The target is a Mut7-C RNAse domain-containing protein from Desulfobacterales, possibly a single domain of it: MQAPLSLLFAADSTLGKLVKYLRLAGFDTLLDARPPDAARLNMLAAPHRIILTRSVRVKKTIGDAQVIFIRANDPSDQMLQVFTELHLQFKDLHPLTRCALCNRLLTAVPKDKAQGRVPDYTWQQHCLFKECPECKRIYWQGTHAKRWMMRVREKISH

The starting binder is a nanobody: QVQLVETGGGSVQAGDSLTLSCAASERFDSGDVIGWYRQVPGKEREPVAALFLEDGRTNYADSVEGRFTISRDNAKNTMYLRMSSLKPEDTAVYYCAAEEFLGFLGSYFYWGQGTQVTVSS

Computed backbone of the complex, before any changes:
């Protein structure tokens, strides 16, 4: 039985792709998609979400205790920064847990029910599919998992 | 929400050309795959064209090879399907589609609403 993740995030619109990564990795992550605003983001994060932003103004207004200021431009590097600053280990990731778009927990889809809903080459090469109960998008594990995992392990081994 | 909106469908004569457009609400990334599918009523959707953004590789169905060209304009967040030498058997609803790649964490796939292309003999 998989335990729920305890870390919770809230991010502003400067980090839309990072939010998708965090959700799909299993972290409950809220997004304020409107232009960055410290008051709204702080309200969204209350009482215990870690705030993620690239806005200097948001960081200055809210302060350092609750905010990770994201410096990297590339979403993969942004994810590694978050993991490094929070001392997260690879074991803390639970891929294919939450919908990247809706933040809802994904549910399993039998392979025969996924046929015709994903590209045929994907259906032929994958056995495990999940869907979002809200938006019904279908997910499967990416084909470059080894390369990305090796990079993440190297960065967070300290 | 990420959306794909197709335009440019319509009725044309055999031998004509037609260009379909697909506007995306978010930018595509280098790991994504974008493409076109088509469906004749009562039949399964079939792939028509794909563009792999990582290396620019394209893939076409045998029935359209040499007649159709997929391309994109990053500045406008738009992809295109240029269809030339159209045949009555190209009559179908055409869907643009995207596979968003999120590294080892996974991928997901989504479609537009479709646009009708009708080719008269």
């Amino acid at each position: 039985m998989q335990a729920p993740l305890s870390l919770l995030f809230a991010a502003d619109s400067t980090l839309g792709k990072l939010v998708k990564y965090l959700r799909l990795a299993g972290f409950d992550t809220l997004l304020d998609a409107r232009p960055p605003d410290a008051a709204r983001l702080n309200m969204l994060a209350a009482p215990h979400r870690i705030i993620l932003t690239r806005s200097v103004r948001v960081k200055k207004t809210i302060g350092d205790a609750q905010v990770i200021f994201i410096r990297a431009n590339d979403p993969s590097d942004q994810m590694l920064q978050v993991f490094t600053e929070l001392h997260l280990q690879f074991k803390d990731l639970h891929p294919l847990t939450r919908c990247a778009l809706c933040n809802r927990l994904l549910t399993a889809v039998p392979k025969d029910k996924a046929q015709g809903r994903v590209p045929d080459y994907t259906w032929q090469q994958h056995c495990l599919f999940k869907e979002c109960p809200e938006c019904k998008r279908i997910y499967w594990q990416g084909t470059h998992a080894k390369r990305w995992m090796m990079r993440v392990r190297e960065k967070i081994s300290h | 929400q990420v959306q794909l909106v197709e335009t440019g469908g319509g009725s044309v004569q055999a031998g004509d050309s037609l260009t379909l457009s697909c506007a995306a609400s978010e930018r595509f990334d280098s790991g994504d795959v974008i493409g076109w599918y088509r469906q004749v009523p009562g039949k399964e959707r079939e792939p028509v064209a794909a563009l792999f953004l990582e290396d620019g590789r394209t893939n076409y169905a045998d029935s359209v090879e040499g007649r159709f060209t997929i391309s994109r304009d990053n500045a406008k967040n738009t992809m295109y399907l240029r269809m030339s030498s159209l045949k009555p058997e190209d009559t179908a609803v055409y869907y643009c589609a995207a596979e968003e790649f999120l590294g080892f964490l996974g991928s997901y796939f989504y479609w537009g609403q479709g646009t009708q292309v009708t080719v008269s003999s």

The target site combines a helical face (Tyr21, Leu24, Ala25, Trp148), bordered by Lys17 and Lys20, with a strand running from Arg137 to Gln141 and nearby Pro119 and Tyr121. The nanobody engages it mainly through CDR3. Numbering is sequential along each chain, without an antibody scheme. All structures and binding effects here are inferred by computation, not observed.

## Step 1: Gly106 and Ser107

G106A/S107V alters CDR3, where Gly106 grazes target Leu24, Leu96 and Trp140 to Gly142, and Ser107 packs against Trp140 and pairs with its backbone. Predicted affinity falls. No reliable pose emerges, and either change could be responsible.

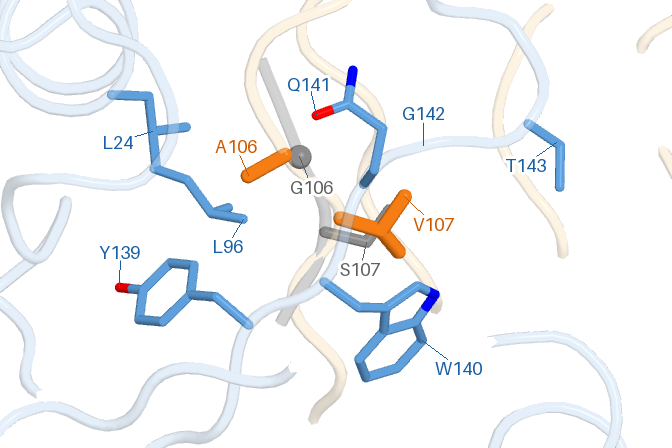
G106A/S107V near target Leu24 and Trp140, with old side chains gray, new ones orange and target residues blue. These views use one predicted model apiece and draw its polar contacts as dashes; a bond that most other predictions lack is treated as absent in the text.

## Step 2: Val33 and Leu102

V33T/L102D changes CDR1's Val33, which brushes target Tyr121, and CDR3's Leu102, which lies against target Lys17, Lys20, Tyr21 and Leu24. The predicted effect is negative, and the pose is uncertain. Despite the lysines, aspartate may suit this partly nonpolar patch poorly, though it is not tested alone.

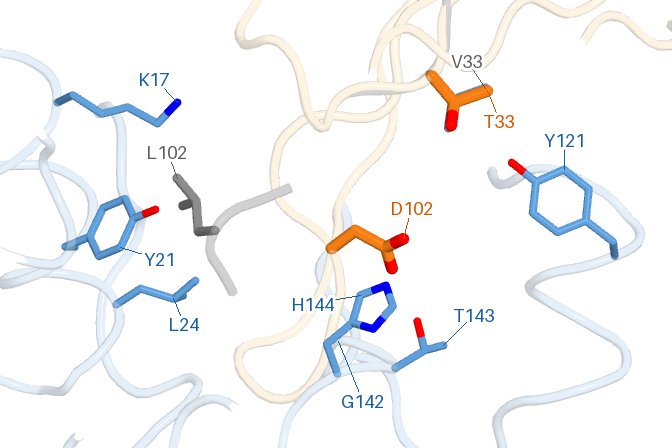
V33T/L102D overlaid on the earlier pose, with target Lys17, Tyr21, Leu24 and Tyr121.

## Step 3: Leu105 and Tyr108

In L105F/Y108F, the outgoing CDR3 leucine contacts target Tyr21, Leu24, Ala25 and Pro95, and the tyrosine contacts target Leu101, Arg137 and Tyr139. Predicted affinity drops. Without a dependable pose, added bulk and a lost hydroxyl cannot be told apart as causes.

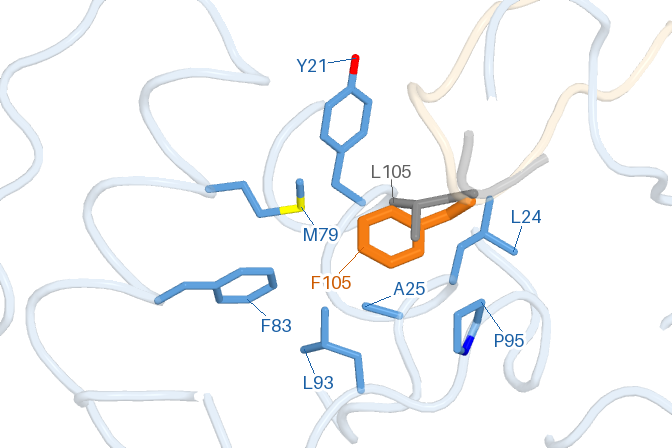
L105F among target Tyr21, Leu24, Ala25 and Pro95.

## Step 4: Leu102 and Phe109

L102W/F109D enlarges the leucine resting on target Lys20 and Leu24 and replaces the CDR3 ring on target Pro119 and Trp140. The pair has a negative predicted effect and leaves placement unresolved. Crowding or a charge against nonpolar rings could explain it.

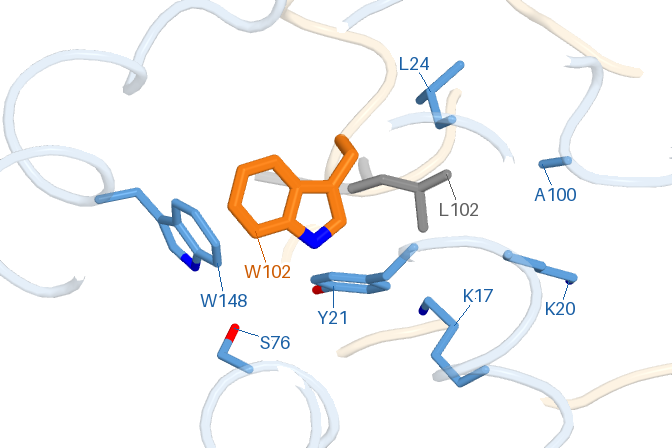
L102W overlaid on the earlier pose, near target Lys20, Tyr21 and Leu24.

## Step 5: Gly103 and Phe109

G103Y/F109V changes a CDR3 glycine lightly touching target Tyr21 and Gly142, along with the ring on Pro119 and Trp140. Predicted affinity falls, with no trustworthy pose. Tyrosine may lack room, or valine may cover too little surface.

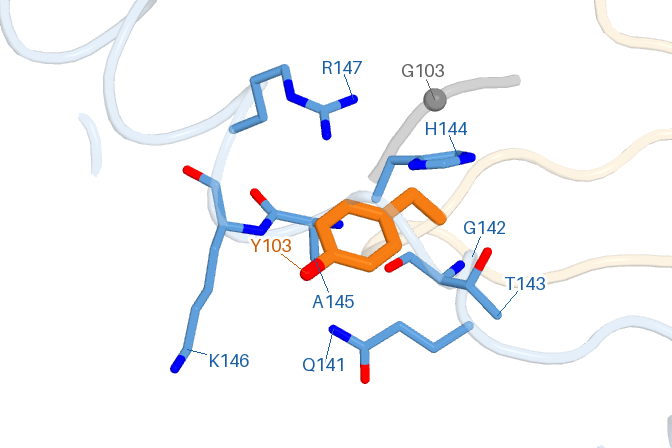
G103Y overlaid on the earlier pose, beside target Gly142 to Ala145.

## Step 6: Leu105

L105F alone replaces the leucine on target Tyr21, Leu24, Ala25 and Pro95. The predicted effect is negative. The pose is unresolved, suggesting that a flat ring fits this hydrophobic patch less well than leucine.

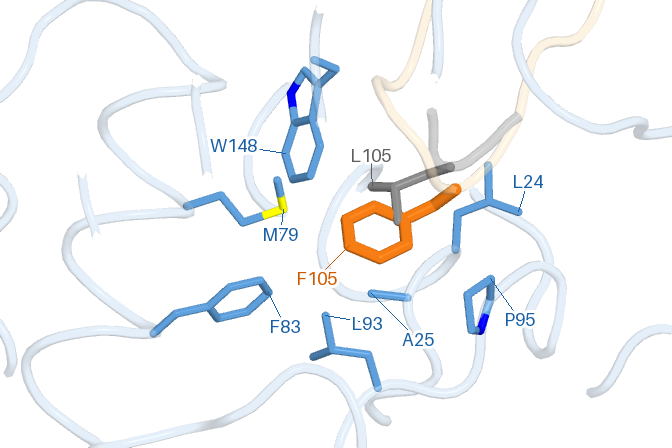
L105F near target Leu24, Ala25, Met79 and Pro95.

## Step 7: Tyr108

Y108Q removes the ring lying on target Leu101, Arg137 and Tyr139. Predicted affinity declines. Glutamine may not replace that packing in this lead, but no firm pose is available to check.

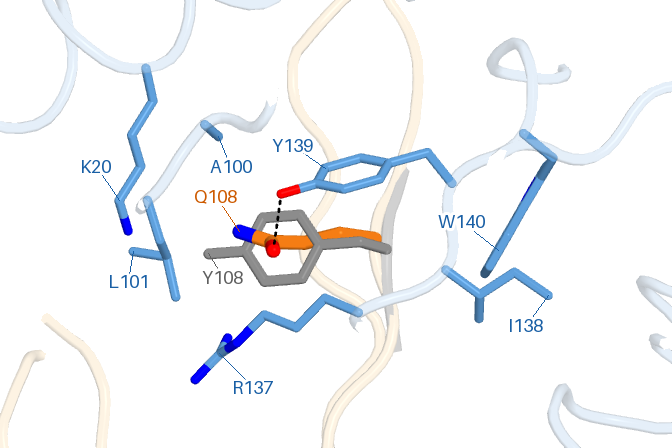
Y108Q beside target Leu101, Arg137 and Tyr139.

## Step 8: Gly106 and Ser107

G106L/S107R enlarges both the glycine skimming target Leu24 and Gly142 and the serine paired with target Trp140. The predicted effect is negative, with no settled pose. Glycine's small size or backbone freedom may matter, though the changes are not separated here.

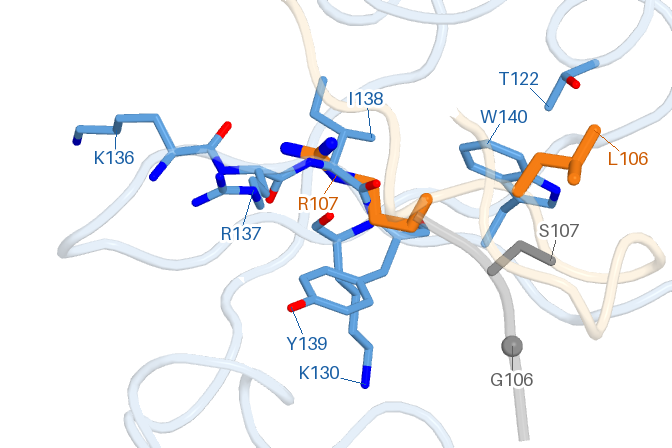
G106L/S107R overlaid on the earlier pose, near target Arg137 to Trp140.

## Step 9: Phe104 and Tyr108

F104I/Y108I removes two CDR3 rings. Phe104 nestles among target Phe90, Leu93, Pro95, Ala145, Trp148 and Met149, while Tyr108 rests on the target strand. Predicted affinity falls and the pose is indeterminate. Isoleucine may underfill the hydrophobic pocket, although either change could contribute.

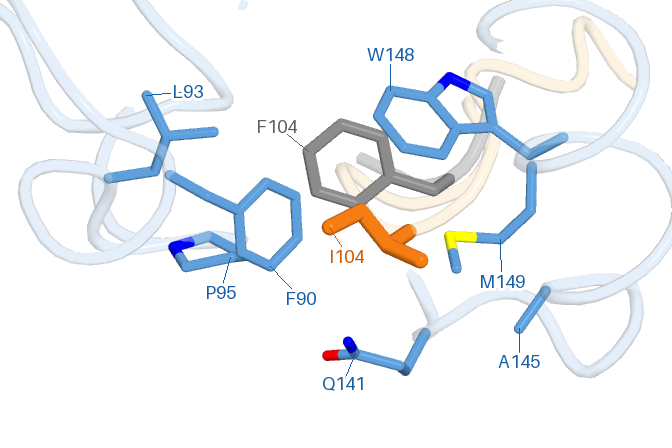
F104I among target Phe90, Leu93, Trp148 and Met149.

## Step 10: Asp29 and Phe52

D29F/F52S changes CDR1's Asp29, salt-bridged to target Lys17, and CDR2's Phe52, which has no stable target contact. Predicted affinity rises sharply, and this becomes the current lead.

The pose shifts. Phe29 makes no lasting contact, but binder Ser52 and Val33 pack on target Tyr121, and framework Pro47 reaches target Arg117 and Val118. Binder Glu26 and Glu100 lose salt bridges to Lys20 and Lys17 respectively, and Val2 loses its bond to target Arg137. The smaller serine may permit a closer approach to Tyr121, but neither change is isolated.

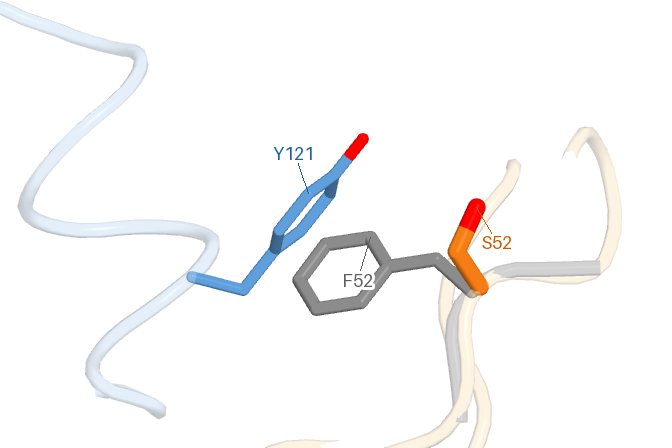
F52S beside target Tyr121, with the old binder overlaid on the new pose.

## Step 11: Ser107

S107L replaces the serine that still packs and pairs with target Trp140. The predicted effect is strongly negative, and no credible pose remains. A branched hydrophobic side chain may disturb the backbone pairing, as valine may have done.

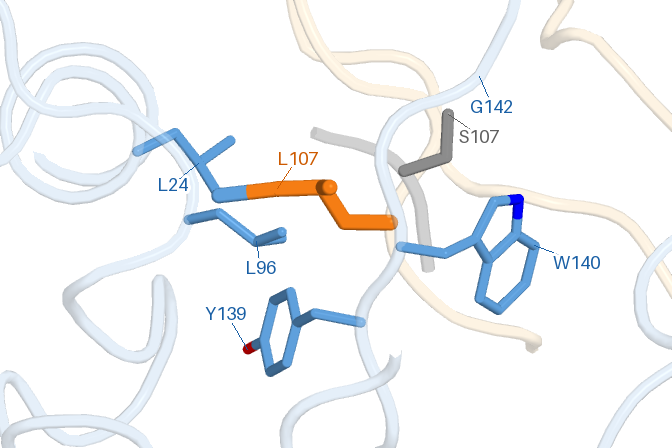
S107L near target Tyr139 and Trp140.

## Step 12: Leu105

L105V shortens a residue that now contacts target Tyr21, Leu24, Ala25, Met79 and Trp148 and bonds backbone to backbone with Leu96. Predicted affinity falls steeply, and placement is uncertain. With phenylalanine also disfavored, this patch seems to select for leucine's shape as well as its hydrophobicity.

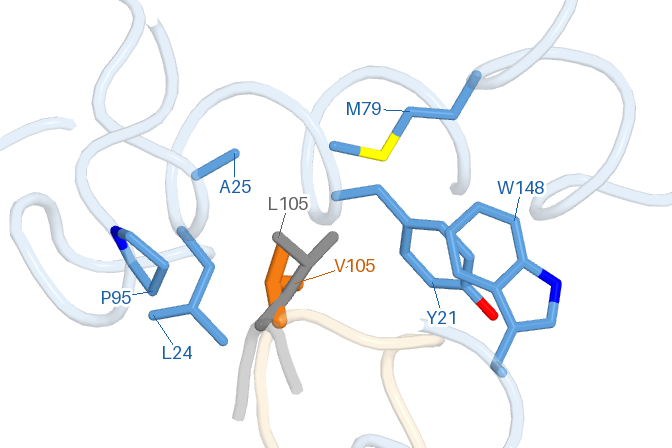
L105V among target Tyr21, Leu24, Met79 and Trp148.

## Step 13: Phe101 and Tyr108

F101P/Y108L replaces CDR3's Phe101, against target His144, and Tyr108, now against target Leu24, Ala100, Arg137 and Tyr139. A large drop in predicted affinity follows, without a clear pose. Proline may distort the loop, or leucine may miss polar interactions along the strand.

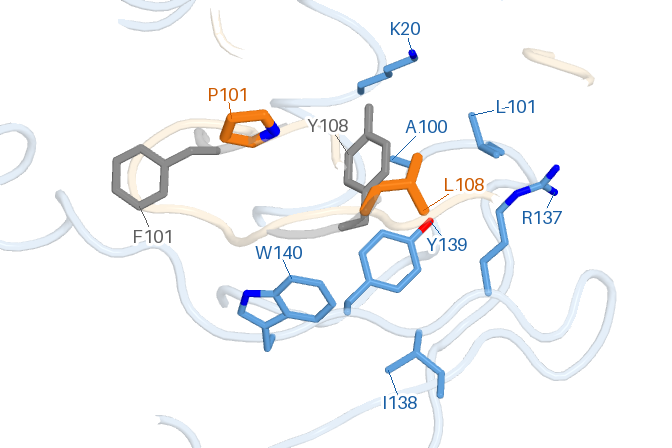
F101P/Y108L with target Ala100, Arg137 and Tyr139.

## Step 14: Arg57 and Leu105

R57K/L105F changes CDR2's Arg57, which packs and hydrogen-bonds with target Tyr121, and the leucine on the helical face. The predicted effect is strongly negative, with no reliable pose. Since L105F was unfavorable alone, this says little about lysine.

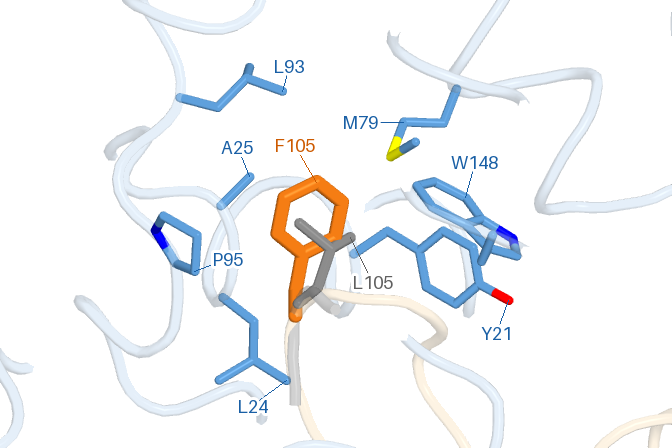
L105F near target Tyr21, Leu24, Met79 and Trp148.

## Step 15: Val33 and Tyr108

V33I/Y108N changes the valine on target Tyr121 and the tyrosine spanning target Leu24, Ala100, Arg137 and Tyr139. Predicted affinity rises, and both changes enter the current lead.

In a shifted pose, Ile33 has no persistent contact, while Asn108 packs on Arg137 and Tyr139 and hydrogen-bonds to Arg137. Framework Gln3 gains packing on target Leu101 and bonds to Arg137 and the Cys135 backbone, as binder Pro47 leaves the target. A short amide may suit the strand's polar groups, but the credit cannot be divided.

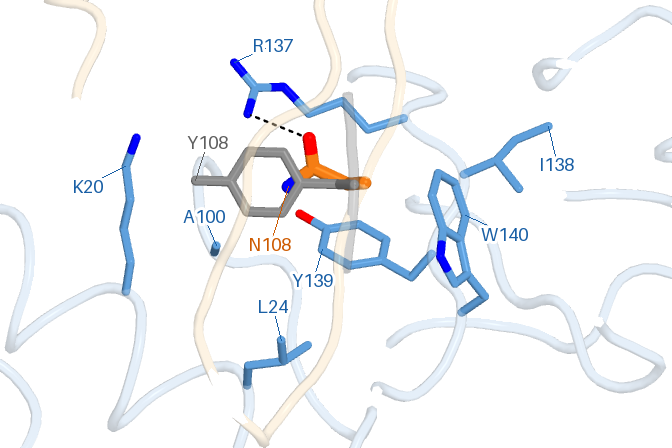
Y108N beside target Arg137 and Tyr139.

## Step 16: Ser107 and Phe109

S107G/F109Y changes both residues paired with the target strand: Ser107 with Trp140, and Phe109 with Ile138. Phe109 also covers target Val118, Pro119 and Trp140. Predicted affinity falls sharply and the pose is unresolved. Glycine may loosen the pairing, or the hydroxyl may fit poorly.

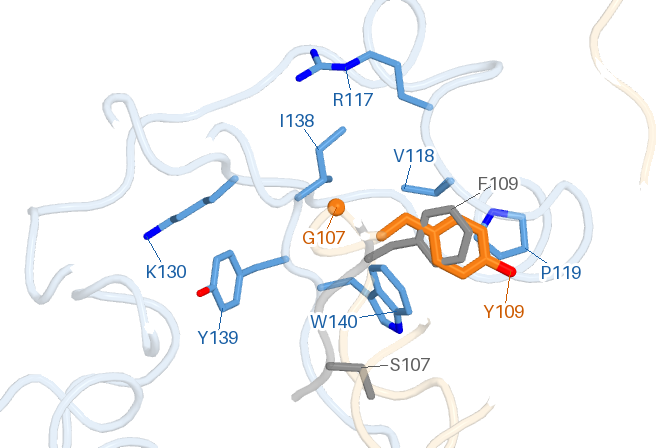
S107G/F109Y overlaid on the earlier pose, near target Pro119, Ile138 and Trp140.

## Step 17: Asp32 and Leu105

D32R/L105W changes CDR1's Asp32, which lacks a consistent target contact, and the leucine on target Tyr21, Leu24, Ala25 and Met79. The predicted effect is strongly negative.

Arg32 finds no partner, while Trp105 keeps the leucine's neighbors and adds target Pro95 and Met149. Binder Gln3 loses its contacts, though Gln1, Val2 and Ile33 gain others. The larger ring may displace the binder despite touching more surface; the charge reversal could also contribute.

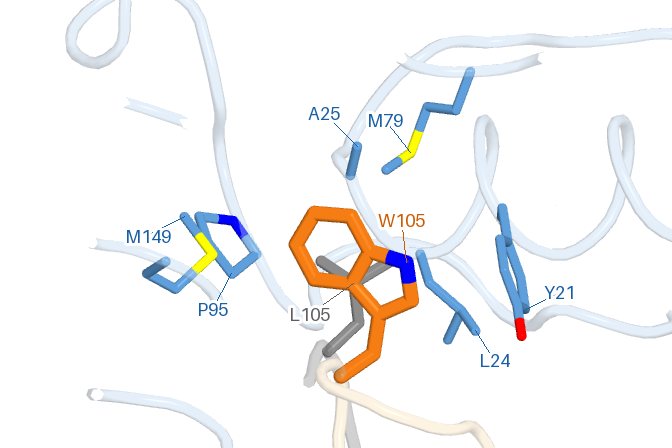
L105W among target Tyr21, Leu24, Met79, Pro95 and Met149.

## Step 18: Ser107

S107R alone lengthens the residue packed and paired with target Trp140. The predicted effect is positive, and the change joins the current lead.

Arg107 retains both interactions. Binder Gly103 gains a backbone bond to target Tyr21, Leu102 trades Tyr21 for target Ala100, and Asn108 moves its hydrogen bond from Arg137 to Tyr139. Arginine's flexible, unbranched stem may lie along Trp140 better than valine or leucine, though its own contacts do not explain the gain. This points toward G106L as the problem in step 8, albeit in a different lead.

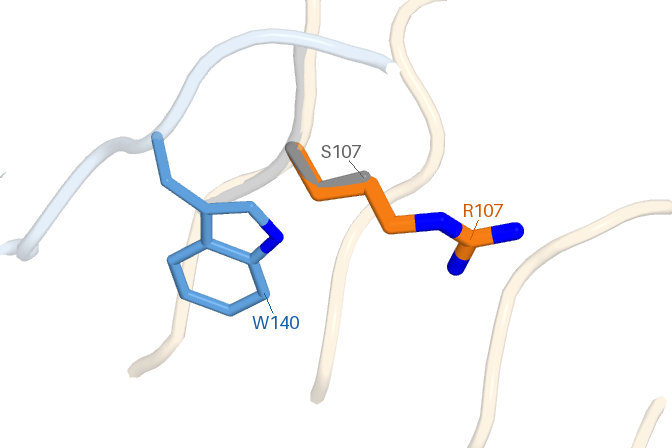
S107R against target Trp140.

## What the target favors

The best design overall carries D29F/V33I/F52S/S107R/Y108N, with a confidently modelled interface and predicted affinity far above the start: QVQLVETGGGSVQAGDSLTLSCAASERFFSGDIIGWYRQVPGKEREPVAALSLEDGRTNYADSVEGRFTISRDNAKNTMYLRMSSLKPEDTAVYYCAAEEFLGFLGRNFYWGQGTQVTVSS

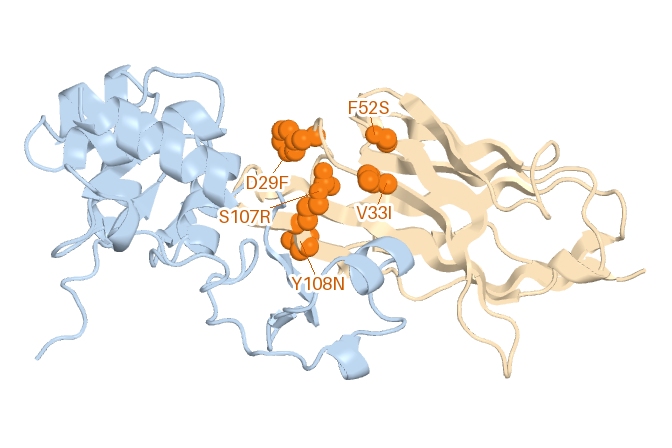
The final complex, with the target pale blue, the binder pale orange and changed side chains as orange spheres.

The predictions favor a CDR3 that pairs with the target strand while covering the helical face. Binder positions 107 and 109 bond to the backbones of target Trp140 and Ile138. Arginine is preferred at 107, with Phe109 over target Val118, Pro119 and Trp140. Between them, Asn108 offers a short polar side chain to target Arg137 and Tyr139, although it is only tested with V33I.

On the helical face, the clearest predicted preference is leucine at binder position 105, against target Tyr21, Leu24, Ala25 and Met79. Binder Leu102 and Phe104 extend this hydrophobic packing, and Gly103 and Gly106 are worth keeping, though evidence for these four comes from paired changes.

Around the edge, binder Glu26 and Glu100 meet the target's basic Lys20 and Arg137, with Glu100 also reaching Lys17. Binder Glu99 bonds to target Tyr121, and Gln3 to Arg137. The largest predicted gain comes from D29F/F52S, outside CDR3, so that pair is best kept together.

The predictions argue against resizing binder Leu105, placing leucine at 107 or, less certainly, replacing Phe109. They favor a close fit with intact backbone pairing over extra hydrophobic bulk.